# Side-chain replacements in a minibinder against a 16S rRNA methyltransferase

A methionine in a loop of the target lies against the binder's second helix, whose side chains gather around it. The target is the 16S rRNA (uracil(1498)-N(3))-methyltransferase from Bacteroidota, and the binder is a helical minibinder of 77 residues.

Target sequence: MELFFHPELINGICELGENESRHIRVLRKKPGDIIVLTDGMGHRAECVIEEAGPKKCMVYVQKTESIERPVPQLILAVSPLKNPDRFEWLIEKCTESGVGTIVPLVCERTEAMLKKTDRLQRIIQAATIQSLQYFMPVLNQPVRFEDFLSWFPVGNKLIAWCEDASKTPILSALKDGSDAIILIGPEGDFTEAEFNMAVQAGYHAISLGPNRLRTETAAVLAAHAFYLMNRK

Starting binder sequence: MKEEFEEMLEEMKKEAEDEEDAIKVHFFKIWMEQVFYFNPDSELSEESKKELRKRARARLEEYKEYKAEKRKKKKKK

Here is the predicted structure of the unmutated complex.
Amino acid sequence: MELFFHPELINGICELGENESRHIRVLRKKPGDIIVLTDGMGHRAECVIEEAGPKKCMVYVQKTESIERPVPQLILAVSPLKNPDRFEWLIEKCTESGVGTIVPLVCERTEAMLKKTDRLQRIIQAATIQSLQYFMPVLNQPVRFEDFLSWFPVGNKLIAWCEDASKTPILSALKDGSDAIILIGPEGDFTEAEFNMAVQAGYHAISLGPNRLRTETAAVLAAHAFYLMNRK
Amino acid sequence: MKEEFEEMLEEMKKEAEDEEDAIKVHFFKIWMEQVFYFNPDSELSEESKKELRKRARARLEEYKEYKAEKRKKKKKK
């Protein structure tokens, strides 16, 4: 099965965008072939290719069906990274791990500033399609650490912190069937003041194991731990 | 508050002219659904509502800036 993105799944003839049309050509799809479209909001439709040109592809959209949203959901709040390749990798792999929302978290030790997110959104779209998901995760605008703590409702709130010699592993802290919020700090970790603010806001300290991890590794492993627990 | 965000979405749809525009409008819709999944209206404080409105307006402003730059590029051709 090949999955493609289109924001509107209306029965009948539909023109695919330039990127999707090139992808169809690379895959050597031809008129009469069947593909699947998704809008990233839980709808999918089988489509028949009607025309397959180099920059234009026309498909006939058949019956659209609704897919149930996977629950529970994860909010992953993570410091952006100075190296854009590493942050893009993080975004891509967290998307593959089924994250619901990614929040770029601006901490005291955050060195990067995200000004434009268009490329990250395209990475998310591509990763969603490549991993055969029908629900695209949200990438929020960057949020200051203090502001993030003040506006999300109660839930399974977790913060990864290296200085705590805690023996509360993430697999013990995660709750099967419950939404979760996980905070992952910048290179250099959260400050003690930030950690204390999170604890006061109801966050529980977790460990991702005894080895020191890079921020992007910690983020992906935390997201995937949630995924394995809740996407059996 | 949901009705207010739906009005912003309709404003964005009104300005959409091609597939690239439609995709950005669709991303706002996706963001809006996730917001209300985690933040049901009946459970939000007024402070939380204020922050979410601020974020919605920021997204709308980003879209308007994107459209303005795109129109400038079209006129240069």

All structures and binding effects here are computed, not measured. Each trial makes one or more replacements in the parent, the best design so far, and is compared with it.

## Trial 1: Y37N

Is the predicted effect of Y37N on affinity positive, negative or null?

Result: Negative, so the parent stays. Binder Tyr37, in helix 2, rests against target Val71, Gln73 and Asp179 and hydrogen-bonds to that aspartate. With asparagine, the binder cannot be placed reliably. The shorter side chain probably gives up the ring's packing, with nothing here to compensate.

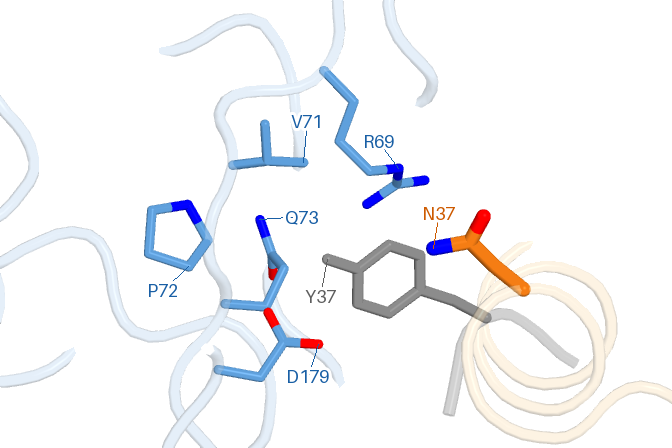
Y37N on the parent's pose, near target Val71, Gln73 and Asp179, with the old side chain gray, the new one orange and target residues blue. Each close-up shows one of several predicted models, with close polar atoms joined by dashes; the text counts only contacts that most of the models share.

## Trial 2: R59F

Can R59F be regarded as beneficial for predicted engagement of the target?

Result: No, it is detrimental and is dropped. Binder Arg59, in helix 3, hydrogen-bonds to the backbone of target Leu139, while the variant has no dependable binding pose. The lost bond need not be the cause, since a rigid aromatic ring may simply fit poorly beside this strand.

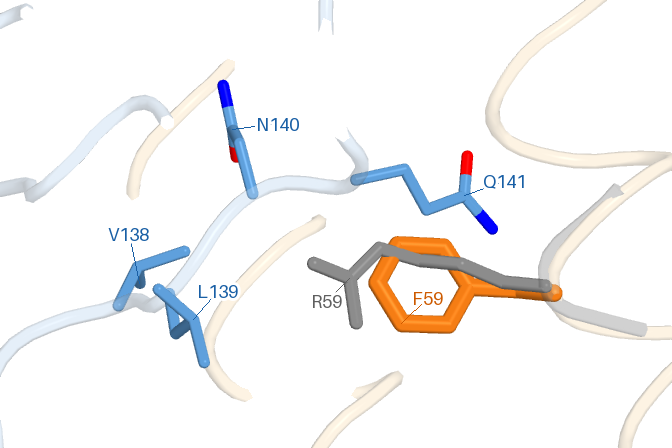
R59F on the parent's pose, beside target Val138 through Gln141.

## Trial 3: H26K

Does H26K weaken the modelled interaction between binder and target?

Result: Yes, it weakens it, and histidine stays. From helix 2, binder His26 nestles among target Phe5, Pro7, Asp39 and Met41, hydrogen-bonding to the Asp39 backbone. The lysine variant's placement is uncertain. A flexible, charged chain seems a poor substitute for a compact polar ring.

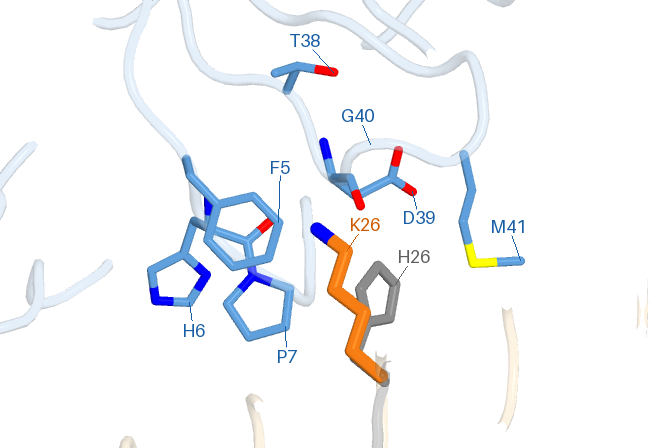
H26K on the parent's pose, among target Phe5, Pro7, Asp39 and Met41.

## Trial 4: A22R

Is A22R favourable or unfavourable for predicted binding?

Result: Favourable, and the variant becomes the parent. Binder Ala22, in helix 2, only grazes target Pro7, and arginine just reaches target Glu8. Its guanidinium group may suit that carboxylate, but so faint a contact does not fully explain the gain.

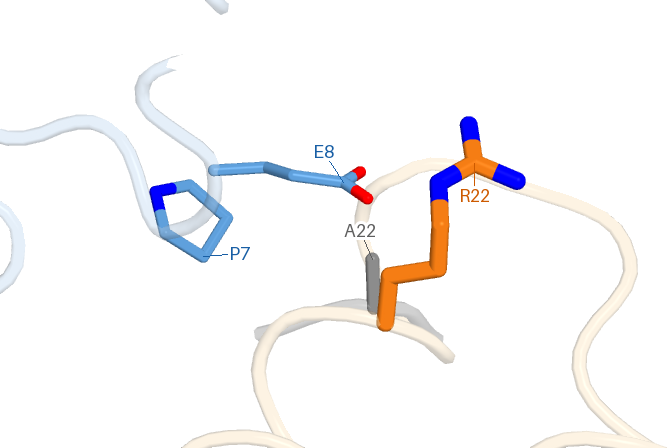
A22R beside target Pro7 and Glu8.

## Trial 5: R22K

Is R22K expected to make the binder stickier to the target?

Result: No, far less sticky, so arginine stays. Binder Arg22 lightly brushes target Glu8, whereas lysine yields no convincing complex. Positive charge alone is apparently insufficient. Arginine's reach and forked tip may matter, though the size of the loss is unexplained.

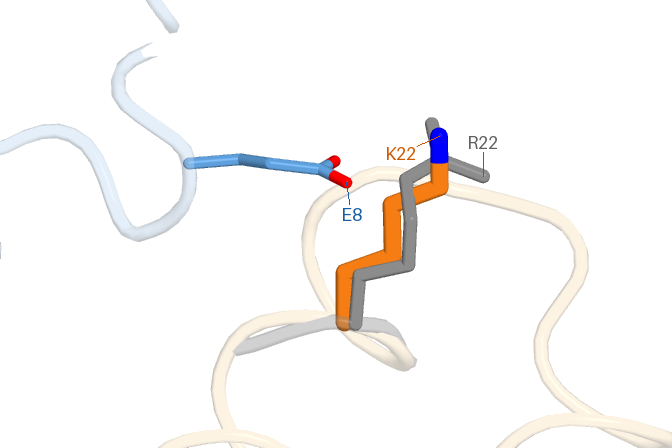
R22K on the parent's pose, near target Glu8.

## Trial 6: E33H/E51V

Is the computed effect of E33H/E51V on affinity positive, negative or null?

Result: Essentially null, and the parent is unchanged. Histidine in helix 2 keeps the glutamate's contact with target Met41, and valine in helix 3 likewise stays against target Trp151. Binder Tyr37 gains contact with target Arg69 but loses its hydrogen bond to Asp179, while binder Gln34 loses its bond to target Gln73. The replacements may each be neutral, or may cancel.

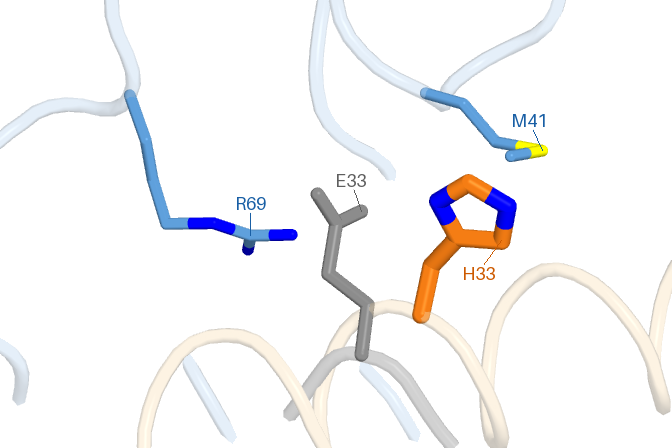
E33H beside target Met41 and Arg69.

## Trial 7: Y37N/S48Y

Can Y37N/S48Y be regarded as beneficial for modelled engagement?

Result: No, it is inconsequential and is not kept. Binder Asn37 touches target Arg69 instead of the tyrosine's partners Val71, Gln73 and Asp179. In helix 3, binder Ser48 has no steady partner, but Tyr48 lies against target Trp151 and Phe152. Since Y37N alone hurts in an earlier parent, this new aromatic packing plausibly offsets the loss.

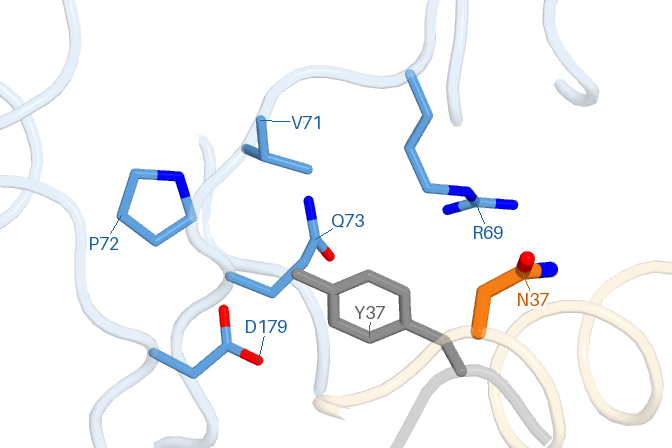
Y37N near target Arg69, Val71, Gln73 and Asp179.

## Trial 8: R55N

Does R55N weaken the predicted interaction?

Result: No, the interaction tightens, and R55N is carried forward. Binder Arg55, in helix 3, leans on target Trp151, whereas asparagine meets target Gln141. Binder Ser48 gains a hydrogen bond to the backbone of target Ser150. The smaller residue may let the helix settle better, even though binder Glu51 now approaches the similarly charged target Asp147.

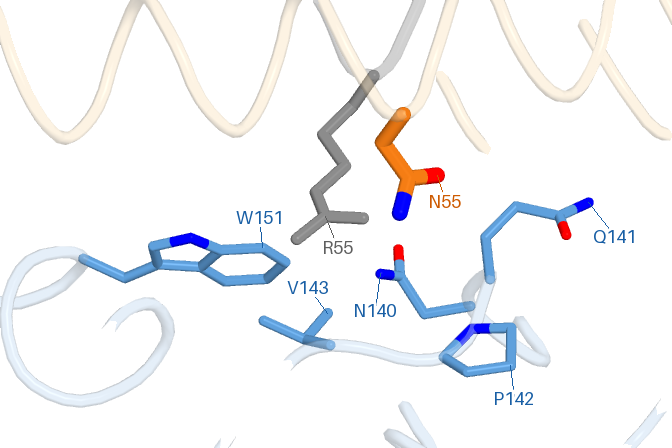
R55N near target Asn140, Gln141 and Trp151.

## Trial 9: E19L

Is E19L favourable or unfavourable for computed binding?

Result: Favourable, and it joins the parent. Binder Glu19, in helix 2, only skims target His6, Leu16 and Gly17. Leucine sits against target Pro7, and binder Arg22 now forms a salt bridge with target Glu8. A nonpolar partner for the proline ring and one less negative charge near that ion pair may both help.

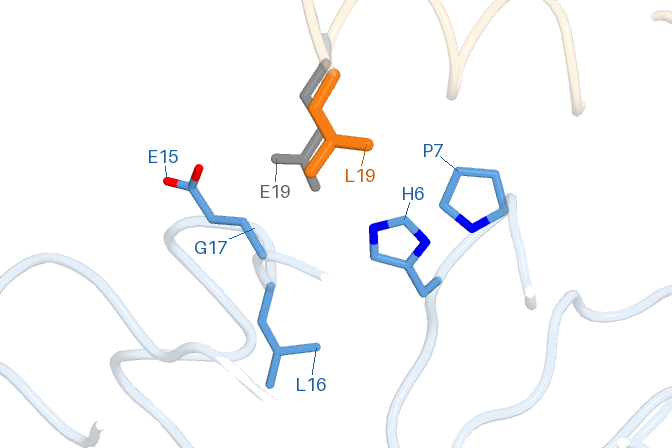
E19L near target His6, Pro7, Leu16 and Gly17.

## Trial 10: R59A

Is R59A predicted to make the binder stickier?

Result: No, about equally sticky, and arginine stays. Alanine loses the hydrogen bond to the backbone of target Leu139 but still touches target Gln141, whose backbone gains a bond from binder Asn55. The arginine thus looks dispensable, suggesting that phenylalanine's earlier problem is its shape.

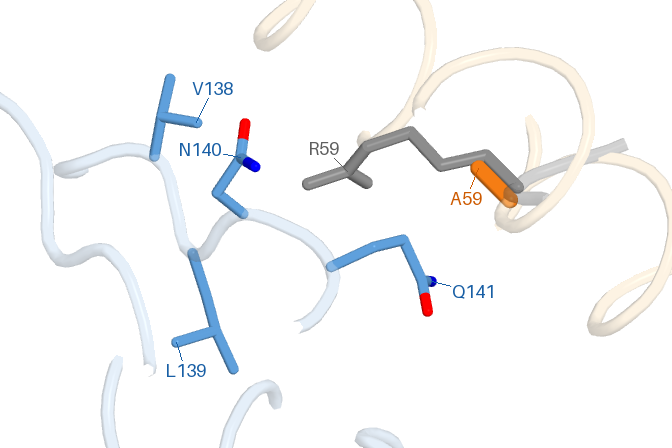
R59A beside target Val138 through Gln141.

## Trial 11: H26M/F27L

Is the predicted effect of H26M/F27L on affinity positive, negative or null?

Result: Strongly negative, and both are dropped. Binder Met26 still touches target Phe5 and Met41, but lacks histidine's contacts with Pro7 and Asp39, including the backbone hydrogen bond. Next door, binder Leu27 keeps target Gln121 but loses Met136. Removing both rings probably loosens this part of helix 2, though their shares in the loss cannot be separated.

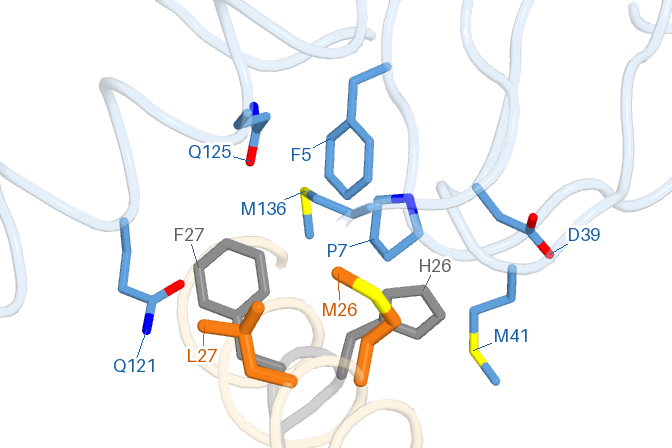
H26M/F27L among target Phe5, Pro7, Asp39, Met41, Gln121 and Met136.

## Trial 12: I30M/E51V

Can I30M/E51V be regarded as beneficial for predicted engagement?

Result: Yes, it is beneficial, and both are kept. In helix 2, binder Met30 retains isoleucine's contacts with target Met41 and Met136 and extends to Val138. Binder Val51 lies against target Asp147 and Trp151 as glutamate does, but without a negative charge beside the aspartate. Fuller hydrophobic packing, relieved repulsion or both could be responsible, as neither replacement is tested alone.

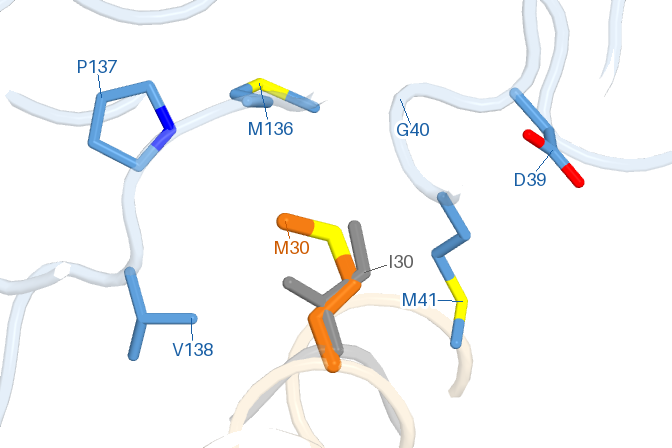
I30M near target Met41, Met136 and Val138.

## Trial 13: F38I

Does F38I weaken the computed interaction?

Result: Yes, it weakens it, and the parent stands. Binder Phe38, in helix 2, spans target Gln73, Ile75, Phe152 and Asp179, while isoleucine reaches only Ile75 and Phe152. Binder Gln34 also loses its hydrogen bond to the backbone of target Gly100. This patch seems to favor a broad ring over a smaller, branched hydrophobe.

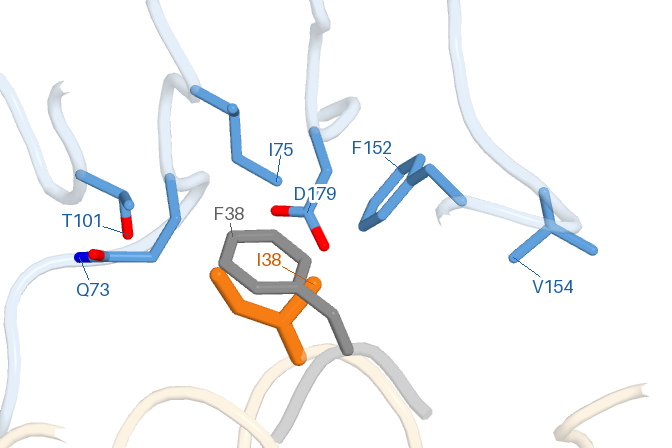
F38I among target Gln73, Ile75, Phe152 and Asp179.

## Trial 14: H26F/N39I

Is H26F/N39I favourable or unfavourable for modelled binding?

Result: Highly unfavourable, and neither is kept. Binder Phe26 has the same neighbours as histidine but cannot hydrogen-bond to the backbone of target Asp39. In the binder's loop, Ile39 adds target Trp151 and Pro153 to asparagine's contact with Phe152, while binder Lys29, Met30 and Tyr37 each lose some packing. The missing histidine bond fits the other losses at position 26, but N39I may also contribute.

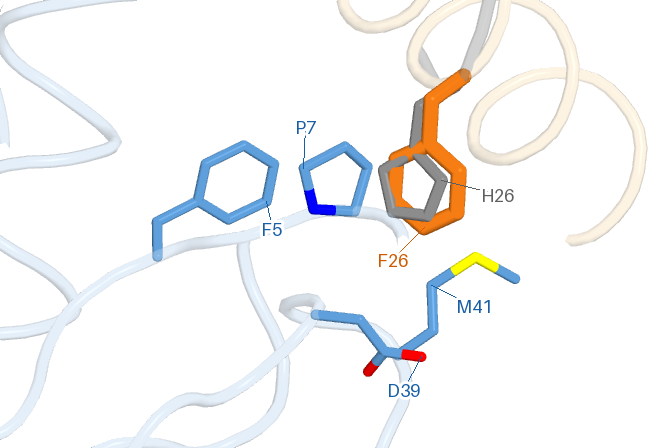
H26F among target Phe5, Pro7, Asp39 and Met41.

## Trial 15: E69D

Is E69D expected to make the binder stickier?

Result: No, about equally sticky, so the parent stays. Binder Glu69, in helix 3, has no lasting target contact, and aspartate only grazes target Lys116. A replacement that preserves charge at the rim presumably has little to disturb.

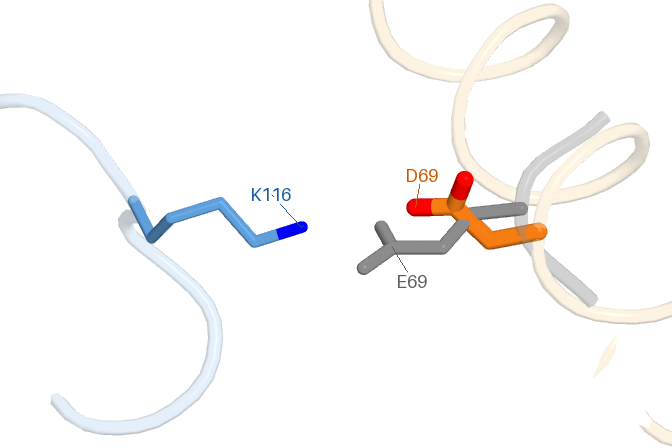
E69D near target Lys116.

## Trial 16: F27Y

Is the modelled effect of F27Y on affinity positive, negative or null?

Result: Essentially null, and phenylalanine stays. Tyrosine keeps the ring's contact with target Gln121 and adds packing against Met136 and a hydrogen bond to Gln125. Changes elsewhere may offset this, as binder Glu62 nears the acidic target Asp118 and binder Tyr37 leaves target Val71.

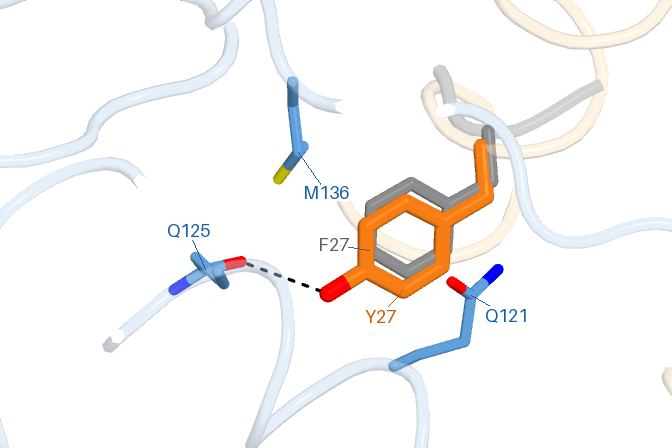
F27Y near target Gln121, Gln125 and Met136.

## The best design

The best design carries E19L/A22R/I30M/E51V/R55N. It is predicted to bind far better than the starting binder, and its interface is modelled with confidence.

Final sequence: MKEEFEEMLEEMKKEAEDLEDRIKVHFFKMWMEQVFYFNPDSELSEESKKVLRKNARARLEEYKEYKAEKRKKKKKK

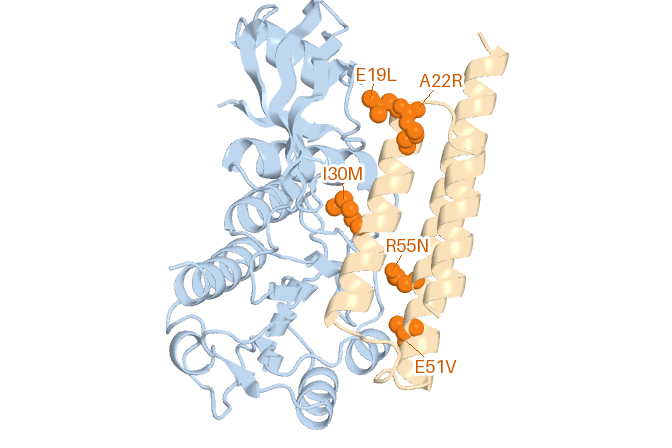
The whole final complex, with the target pale blue, the binder pale orange and side chains that differ from the start as orange spheres.

## What does this target want from a binder?

The predictions favor an interface built on binder helix 2. Position 26 prefers histidine, which combines packing near target Phe5 and Met41 with a backbone hydrogen bond. Aromatic rings at binder positions 37 and 38 cover the surface around target Gln73 and Asp179, and binder Met30 suits the hydrophobic patch at target Met136 and Val138. Binder Leu19 and Arg22 complement target Pro7 and Glu8. Binder Trp31 and Gln34 supply further hydrogen bonds, though no trial tests them.

On binder helix 3, the predictions favor a small polar asparagine at 55 and, together with Met30, an uncharged valine at 51 beside target Asp147. The binder tolerates alanine at 59, aspartate at 69 and tyrosine at 27.

The predictions argue against lysine at binder position 22, phenylalanine at 59, replacing His26, and removing the rings at 37 or 38 without compensating contacts.